Researcher: This site on a Moraxella HMA domain-containing protein mixes acidic side chains with small hydrophobic patches, across a helix and neighbouring strands. A binder has to cover the hydrophobic parts without taking water from carboxylates and leaving them unpaired.

The target is: MTTLNLTIDGMTCGGCSASVQRALQALDGVALMSISHEDGHAVVSFDDTRLSEQHILDAIEEAGFDVAIVAQ

The starting 75-residue minibinder is: SRERARRIVERALRLSRLVLRSGSPEAEWFRDAGRLALRFLNGEASADDLRAFAARPVRSANGLHVRRQLLLAAQ

The two are predicted to dock like this:
């Protein structure tokens, strides 16, 4: 499992974290470890033998948010 | 379509700015990508310019992601 730290732009309330979680649950092998709409930060774990960072970025963007990977 | 290409380039611009705000090891690449995106949106750069920029090496996942967006917009 590989861990990503993400900055997510456009999360304005707790409902947005549920939208991010739902988008990631559609992917097999991904777990949302933490999310803060106040800081615009999320930590995601994924199976890098089955998925790439690109799949995670695409899923969050499809849910309506801008997202970038940040250093831990 | 031209509208689709514009939406993709607008996203690439927003992503480049987001990465720069967050601190990035490839900051010059992202600054150049953002300037190119603005030129494209102003009609001052072409799809060929997007392809040429996408040939520049970038290693980070963020950079590979932005590069993919620029290539999609150039199709």
């Amino acid at each position: 499992m590989t861990t990503l730290n993400l900055t997510i732009d456009g999360m304005t309330c707790g409902g947005c974290s549920a939208s991010v979680q739902r988008a990631l649950q559609a992917l097999d092998g991904v777990a949302l470890m933490s999310i803060s709409h106040e800081d615009g930060h999320a930590v995601v774990s994924f199976d890098d033998t089955r998925l790439s960072e690109q799949h995670i970025l695409d899923a969050i963007e499809e849910a309506g948010f801008d997202v970038a990977i940040v250093a831990q | 379509s031209r509208e689709r290409a514009r939406r993709i380039v607008e996203r690439a611009l927003r992503l480049s700015r987001l990465v720069l705000r967050s601190g990035s090891p490839e900051a010059e690449w992202f600054r150049d990508a953002g300037r190119l995106a603005l030129r494209f949106l102003n009609g001052e750069a072409s799809a060929d310019d997007l392809r040429a920029f996408a040939a520049r090496p970038v290693r980070s996942a963020n950079g590979l992601h932005v590069r993919r967006q620029l290539l999609l917009a150039a199709q």

Modeller: The binder meets that surface with helices 1 and 4. All structures and binding changes here are computed predictions, with no measurement behind them.

Researcher: Will L15V let the binder engage the target more strongly?

Modeller: Yes, stronger binding is predicted, and this mutant becomes the working design. On helix 1, Leu15 only grazes target Glu61, Asp66 and Val67, and valine just brushes Glu61 and Val67. The gains lie elsewhere: binder Arg11 and Arg68 form salt bridges with target Asp66 and Asp58 respectively, and binder Gln69 hydrogen-bonds to target Glu61. The smaller side chain may let these partners settle closer.

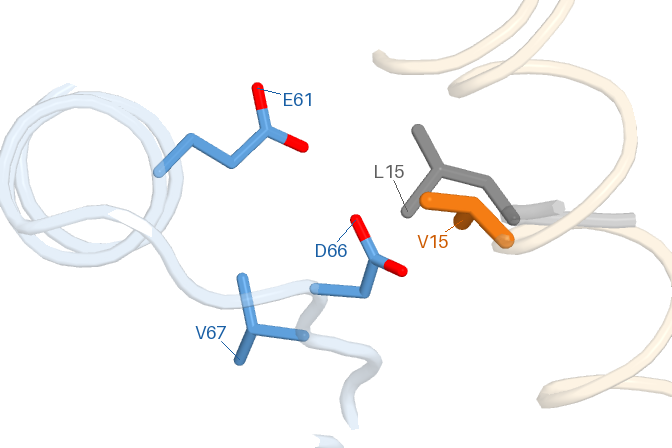
L15V beside target Glu61, Asp66 and Val67, with the old side chain gray, the new one orange and target residues blue. In every panel, a dashed line is a polar contact in that particular model; the text counts only contacts that most of the models share.

Researcher: If L18I is made, does binding suffer?

Modeller: No, predicted binding improves, and the substitution is kept. On helix 1, isoleucine retains leucine's packing against target Thr7, Asp9 and Ala68 but leaves Asp66 and Val67. Binder Arg11 gains a hydrogen bond to the target's Glu61 backbone, while binder His65 switches from target Gln54 to Asp58. Isoleucine's earlier branching may fit these strands better.

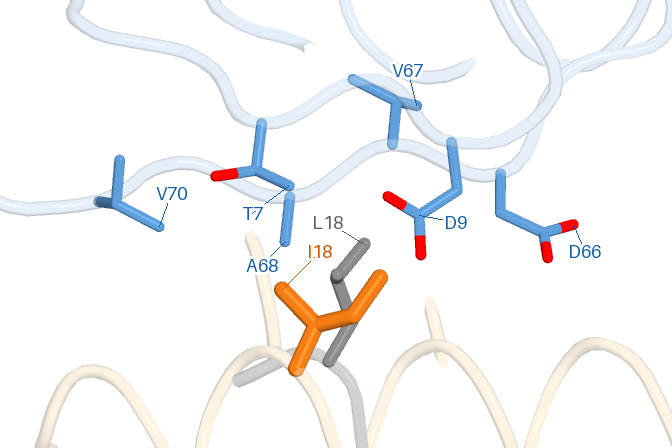
L18I with target Thr7, Asp9, Asp66, Val67 and Ala68.

Researcher: Is R11E bad news for binding?

Modeller: Yes, very bad news in the prediction. Arg11, on helix 1, pairs with target Glu61 and Asp66 and bonds to the Glu61 backbone. The mutant has no reliable bound arrangement to inspect, but a carboxylate placed between those acids is probably repelled.

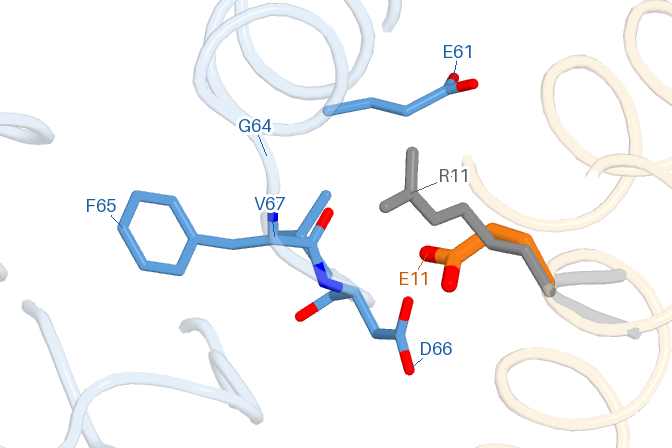
R11E laid onto the earlier design's pose, near target Glu61, Gly64 and Asp66.

Researcher: If we introduce A61H, should we expect the binder to improve?

Modeller: No, expect a decline, so alanine stays. On helix 4, Ala61 rests against target Glu53. Histidine keeps that contact, adds a hydrogen bond to it and reaches target Ile69, while binder His65 shifts from target Asp58 back to Gln54. The added contacts do not explain the loss, though the bulk may shift the helix.

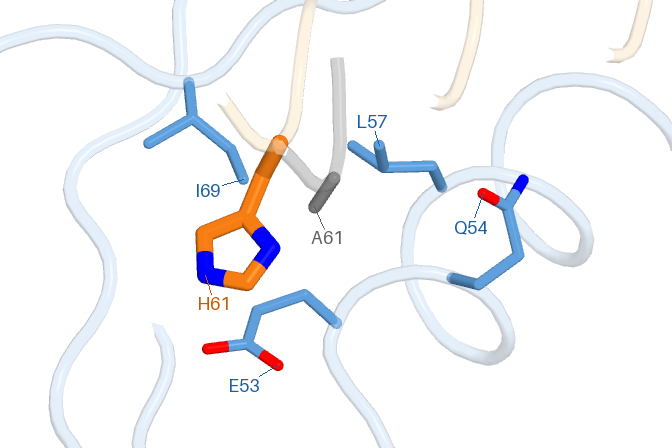
A61H with target Glu53, Gln54, Leu57 and Ile69.

Researcher: Which word fits the H65N mutant's binding, stronger or weaker?

Modeller: Weaker, by a large predicted margin. His65, on helix 4, lies against target Leu57 and Glu61 and hydrogen-bonds to Asp58. Asparagine offers only a hydrogen bond to Glu61, and binder Arg11 loses its packing and backbone bond there. The small amide apparently cannot cover the surface that the ring does.

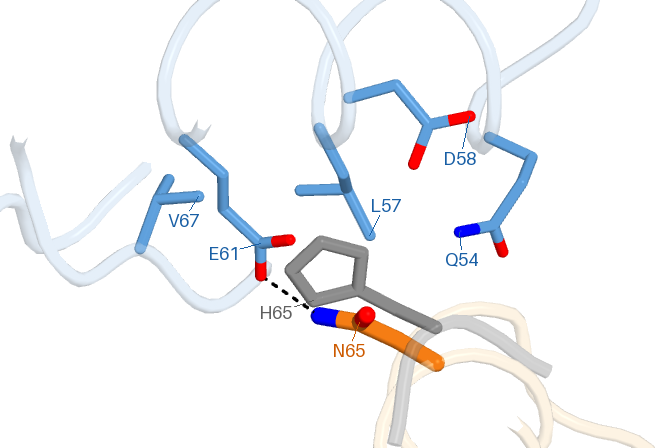
H65N with target Leu57, Asp58 and Glu61.

Researcher: Does L72R make this binder stickier?

Modeller: Yes, it is predicted to be stickier, and L72R joins L15V/L18I in the working design. Leu72, on helix 4, has no lasting target contact, whereas arginine forms a salt bridge with target Glu61. Binder Arg11 gives up its own bridge to that acid but keeps the one to target Asp66, perhaps a better division of the charges.

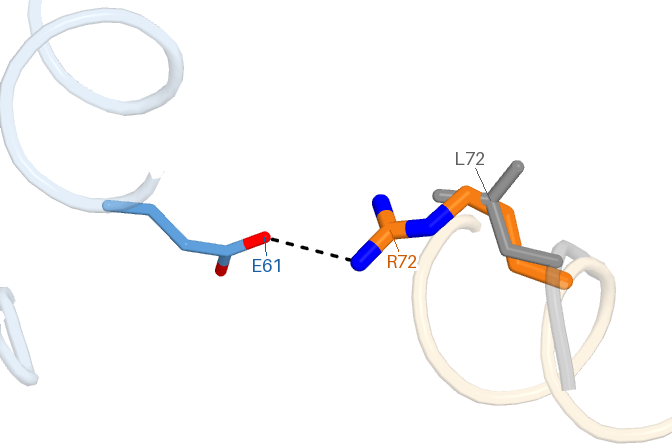
L72R with target Glu61.

Researcher: Will Q69R give a stronger hold on the target?

Modeller: No, the modelled hold is weaker. On helix 4, Gln69 hydrogen-bonds to target Glu61. Arginine forms salt bridges with target Asp58 and Glu61, but binder Arg72 loses its bridge, and binder Arg11 loses a bond to the target's Gly64 backbone. Arginines one helical turn apart may be competing for the same acid.

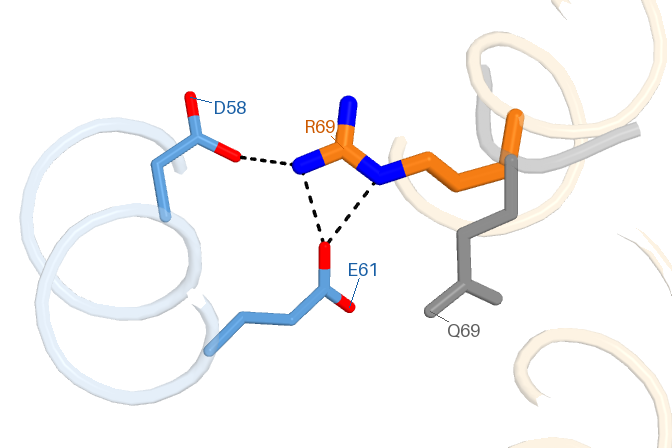
Q69R with target Asp58 and Glu61.

Researcher: Would binding suffer with A45L?

Modeller: No, it is expected to hold steady, and the substitution is not carried forward. Position 45 lies in a binder loop where neither alanine nor leucine keeps contact with the target, so the extra hydrophobic surface seems to have nothing to cover.

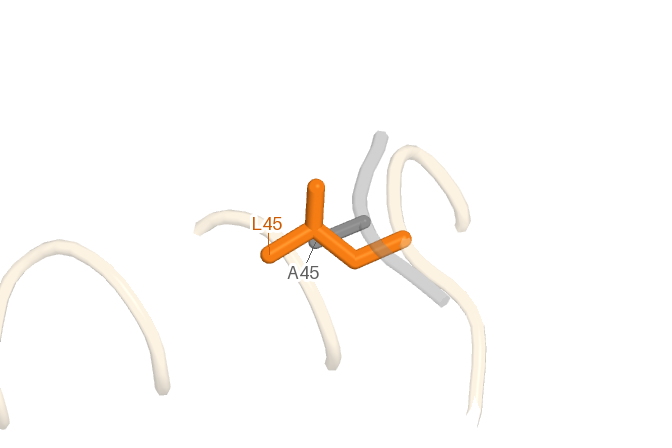
A45L, with no target residue close enough to be drawn.

Researcher: Is V15D bad news for the binder?

Modeller: Yes, predicted binding falls sharply. In the working design, Val15 now sits against target Asp66. With aspartate the binder cannot be placed with confidence. A likely reason is that a negative charge would face Asp66, with little room for water to screen it.

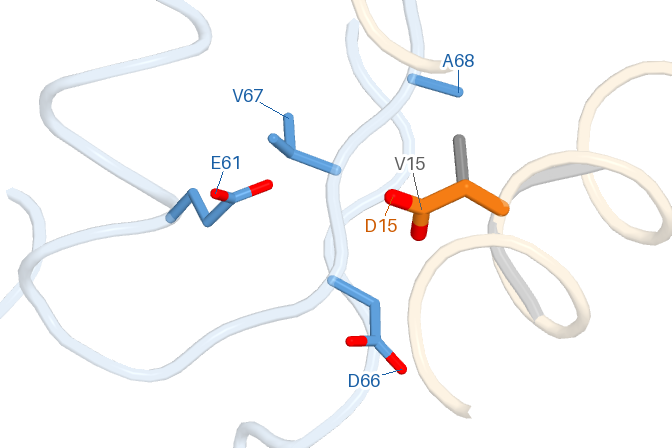
V15D laid onto the earlier design's pose, near target Glu61, Asp66 and Val67.

Researcher: Should we expect an improvement from V15L?

Modeller: No, expect a large decline. The restored leucine touches target Asp66 as valine does, but binder Arg11 loses its bonds to the backbone of target Glu61 and Gly64, despite regaining a Glu61 salt bridge. Binder Arg14 also stops packing against Asp66. This fits the idea that extra length at position 15 displaces its neighbours.

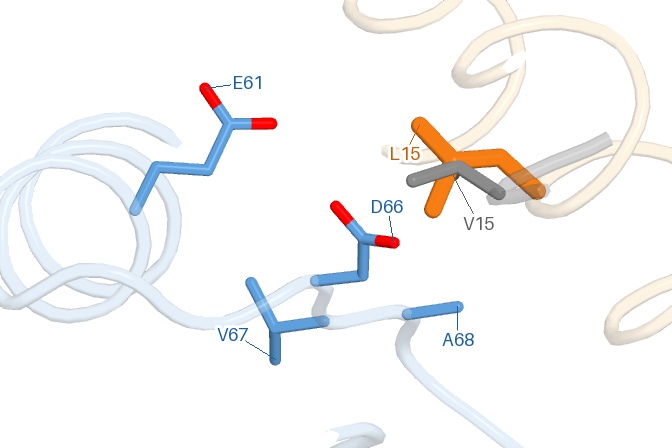
V15L with target Glu61, Asp66, Val67 and Ala68.

Researcher: Stronger or weaker for R14M?

Modeller: Much weaker, as computed. Arg14, on helix 1, lies against target Asp66 and forms a salt bridge with it. Methionine is long and flexible but uncharged, and the mutant's position on the target is uncertain. Losing the charge pair is the probable cause.

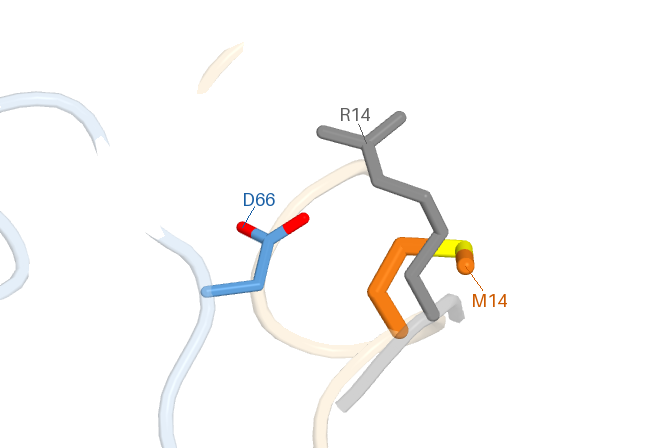
R14M with target Asp66.

Researcher: Does R11H make the binder stickier?

Modeller: No, far less sticky in the prediction. Histidine touches target Glu61 and Asp66 and hydrogen-bonds to Asp66, but lacks arginine's salt bridge and its bonds to the Glu61 and Gly64 backbone. Binder His65 and Gln69 also lose their hydrogen bonds to Glu61. A shorter, mostly neutral side chain seems unable to span these partners.

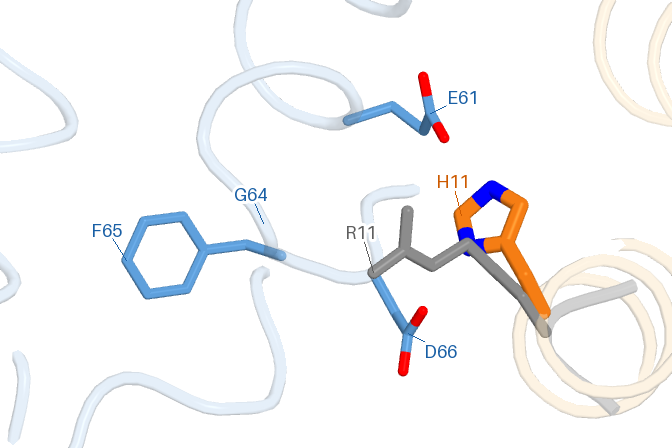
R11H with target Glu61, Gly64, Phe65 and Asp66.

Researcher: Will H65R let the binder engage more strongly?

Modeller: No, predicted engagement is far weaker. Arginine keeps histidine's contact with target Leu57, bonds to Gln54 and forms salt bridges with Asp58 and Glu61. Yet binder Arg72 loses its bridge, and binder Arg11 trades its backbone bonds for a bridge to Glu61. The new charge appears to disrupt more than it adds.

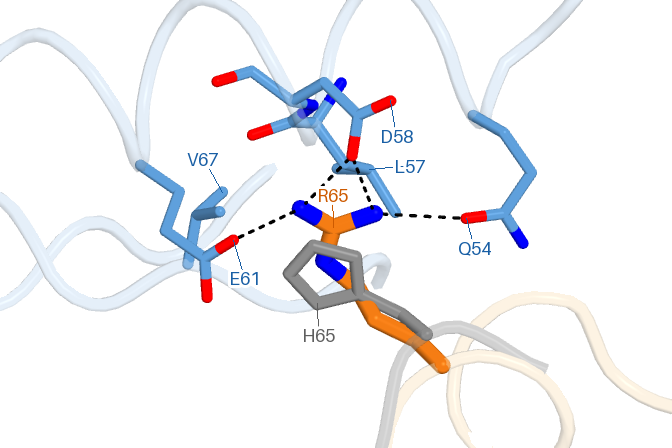
H65R with target Gln54, Leu57, Asp58 and Glu61.

Researcher: If N62M is made, does binding suffer?

Modeller: Yes, modelled binding suffers. Asn62, on helix 4, nestles against target Ala68 and Ile69 and hydrogen-bonds to the Ile69 backbone. Methionine keeps the packing and adds target Leu57, but that bond goes, as do binder Arg11's backbone bonds. Extra hydrophobic contact seems a poor exchange for pairing with the strand's backbone.

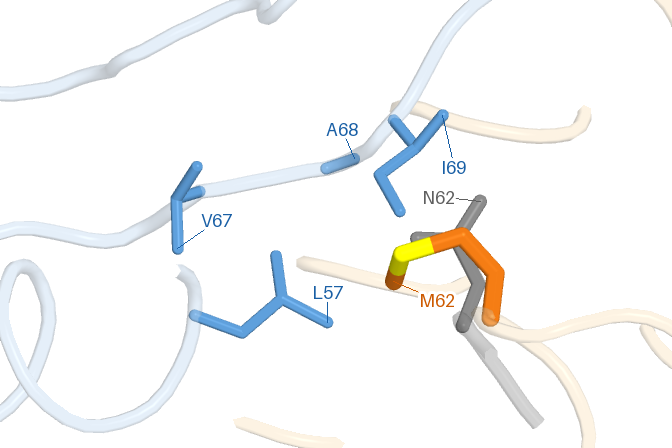
N62M with target Leu57, Ala68 and Ile69.

Researcher: Does R14Y spell bad news for binding?

Modeller: Yes, a large loss is predicted. Arg14's salt bridge to target Asp66 is unavailable to tyrosine, and no dependable complex emerges. Together with methionine, this suggests that the position needs positive charge, which neither bulk nor a hydroxyl replaces.

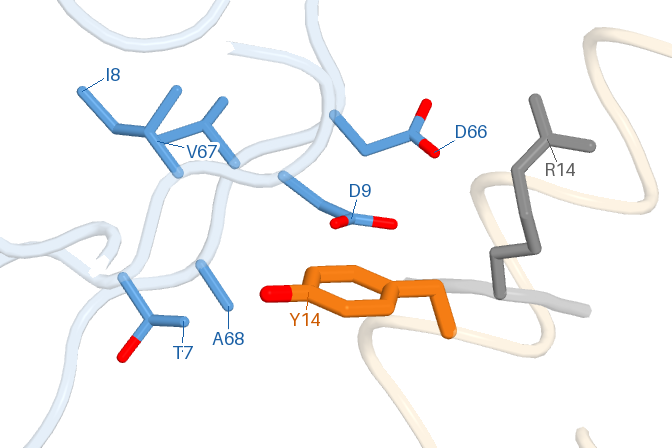
R14Y with target Thr7, Asp9 and Asp66.

Researcher: If we introduce L64R, should the binder improve?

Modeller: No, expect no meaningful change, so leucine stays. On helix 4, Leu64 only skims target Gln54, and arginine only skims target Glu53, without a salt bridge. Binder His65 loses its packing against target Glu61 at no evident cost. Merely putting a positive charge near an acid seems insufficient.

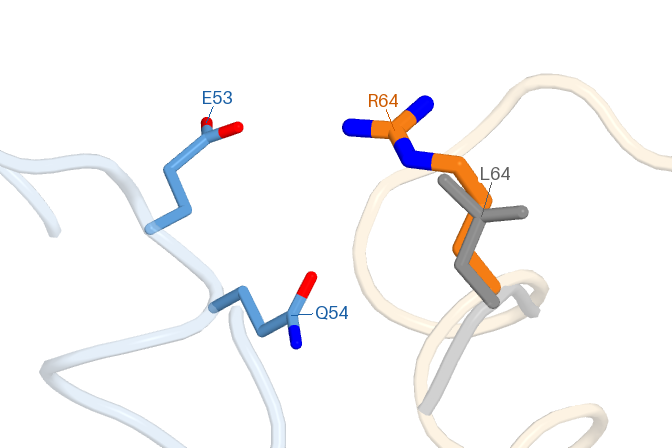
L64R with target Glu53 and Gln54.

Researcher: Is binding stronger or weaker with R68N?

Modeller: Neither; it is predicted to be about equal, and the working design is unchanged. Arg68, on helix 4, forms a salt bridge with target Asp58, while asparagine makes no persistent contact. That bridge may be worth little, as is common when water competes for both charges.

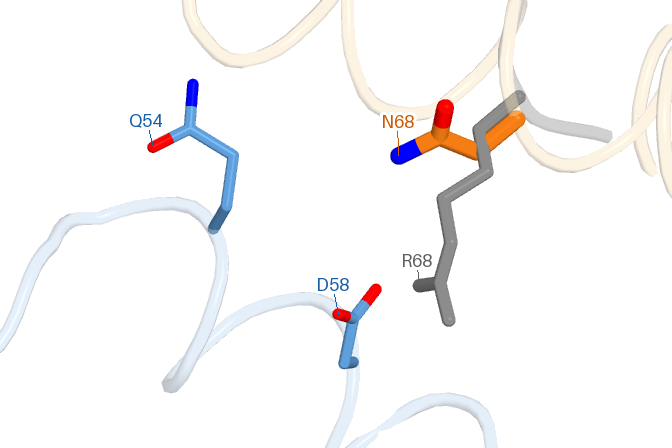
R68N with target Gln54 and Asp58.

Researcher: Does H65K make the binder stickier?

Modeller: No, it is computed to be much less sticky. Lysine still touches target Leu57 and bonds to the Val67 backbone, but gives up histidine's packing and hydrogen bond with Glu61. As with H65R, binder Arg11 loses its backbone bonds and binder Arg72 its bridge. Asparagine, arginine and lysine all disturb Arg11, suggesting that the histidine ring helps seat both helices.

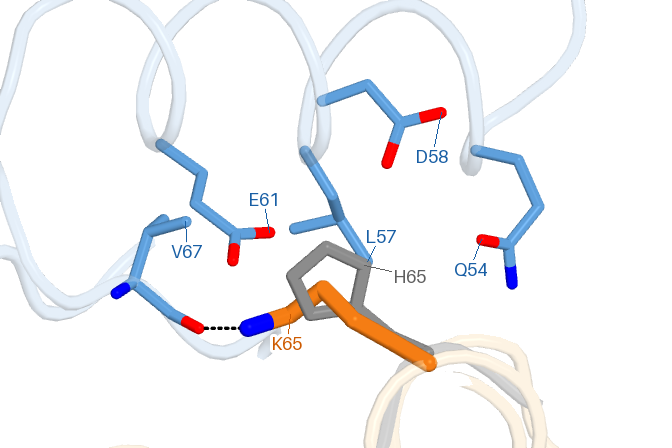
H65K with target Leu57, Glu61 and Val67.

Researcher: Which design ranks best overall?

Modeller: L15V/L18I/L72R, with a confidently modelled interface and far better predicted binding than the start.

Its sequence is: SRERARRIVERALRVSRIVLRSGSPEAEWFRDAGRLALRFLNGEASADDLRAFAARPVRSANGLHVRRQLLRAAQ

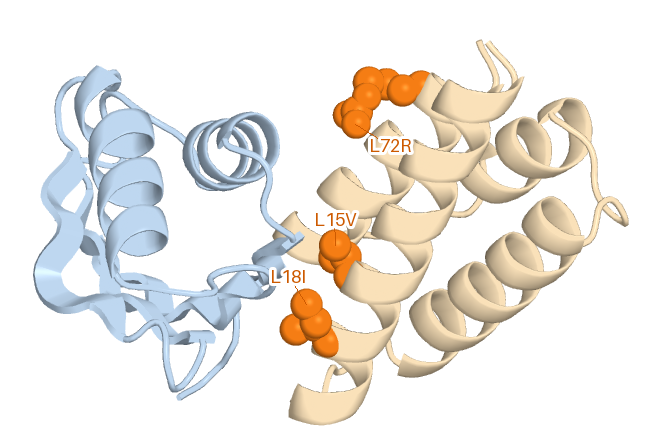
The whole final complex, with the target pale blue, the binder pale orange and the L15V/L18I/L72R side chains as orange spheres.

Researcher: What does this target want from a binder?

Modeller: On binder helix 1, the predictions favor arginines at 11 and 14 to pair with target Asp66, with Arg11 also reaching the backbone of target Glu61 and Gly64. Beside them they favor compact, branched hydrophobic residues: valine at 15, and isoleucine at 18 over the target's strands.

On helix 4, they favor a small residue at 61, asparagine at 62 for the target's Ile69 backbone, and histidine at 65 against target Leu57 and Glu61. That glutamate is also well served by neutral glutamine at binder position 69 and arginine at 72. Binder positions 45, 64 and 68 tolerate the substitutions tried.

The predictions argue against acids at binder positions 11 and 15, uncharged replacements for Arg11 or Arg14, extra bulk at 15 or 61, and added positive charge at 65 or 69. Acidic as this site is, they favor a new positive charge only where it finds a partner and leaves the hydrogen bonds to the target's backbone intact.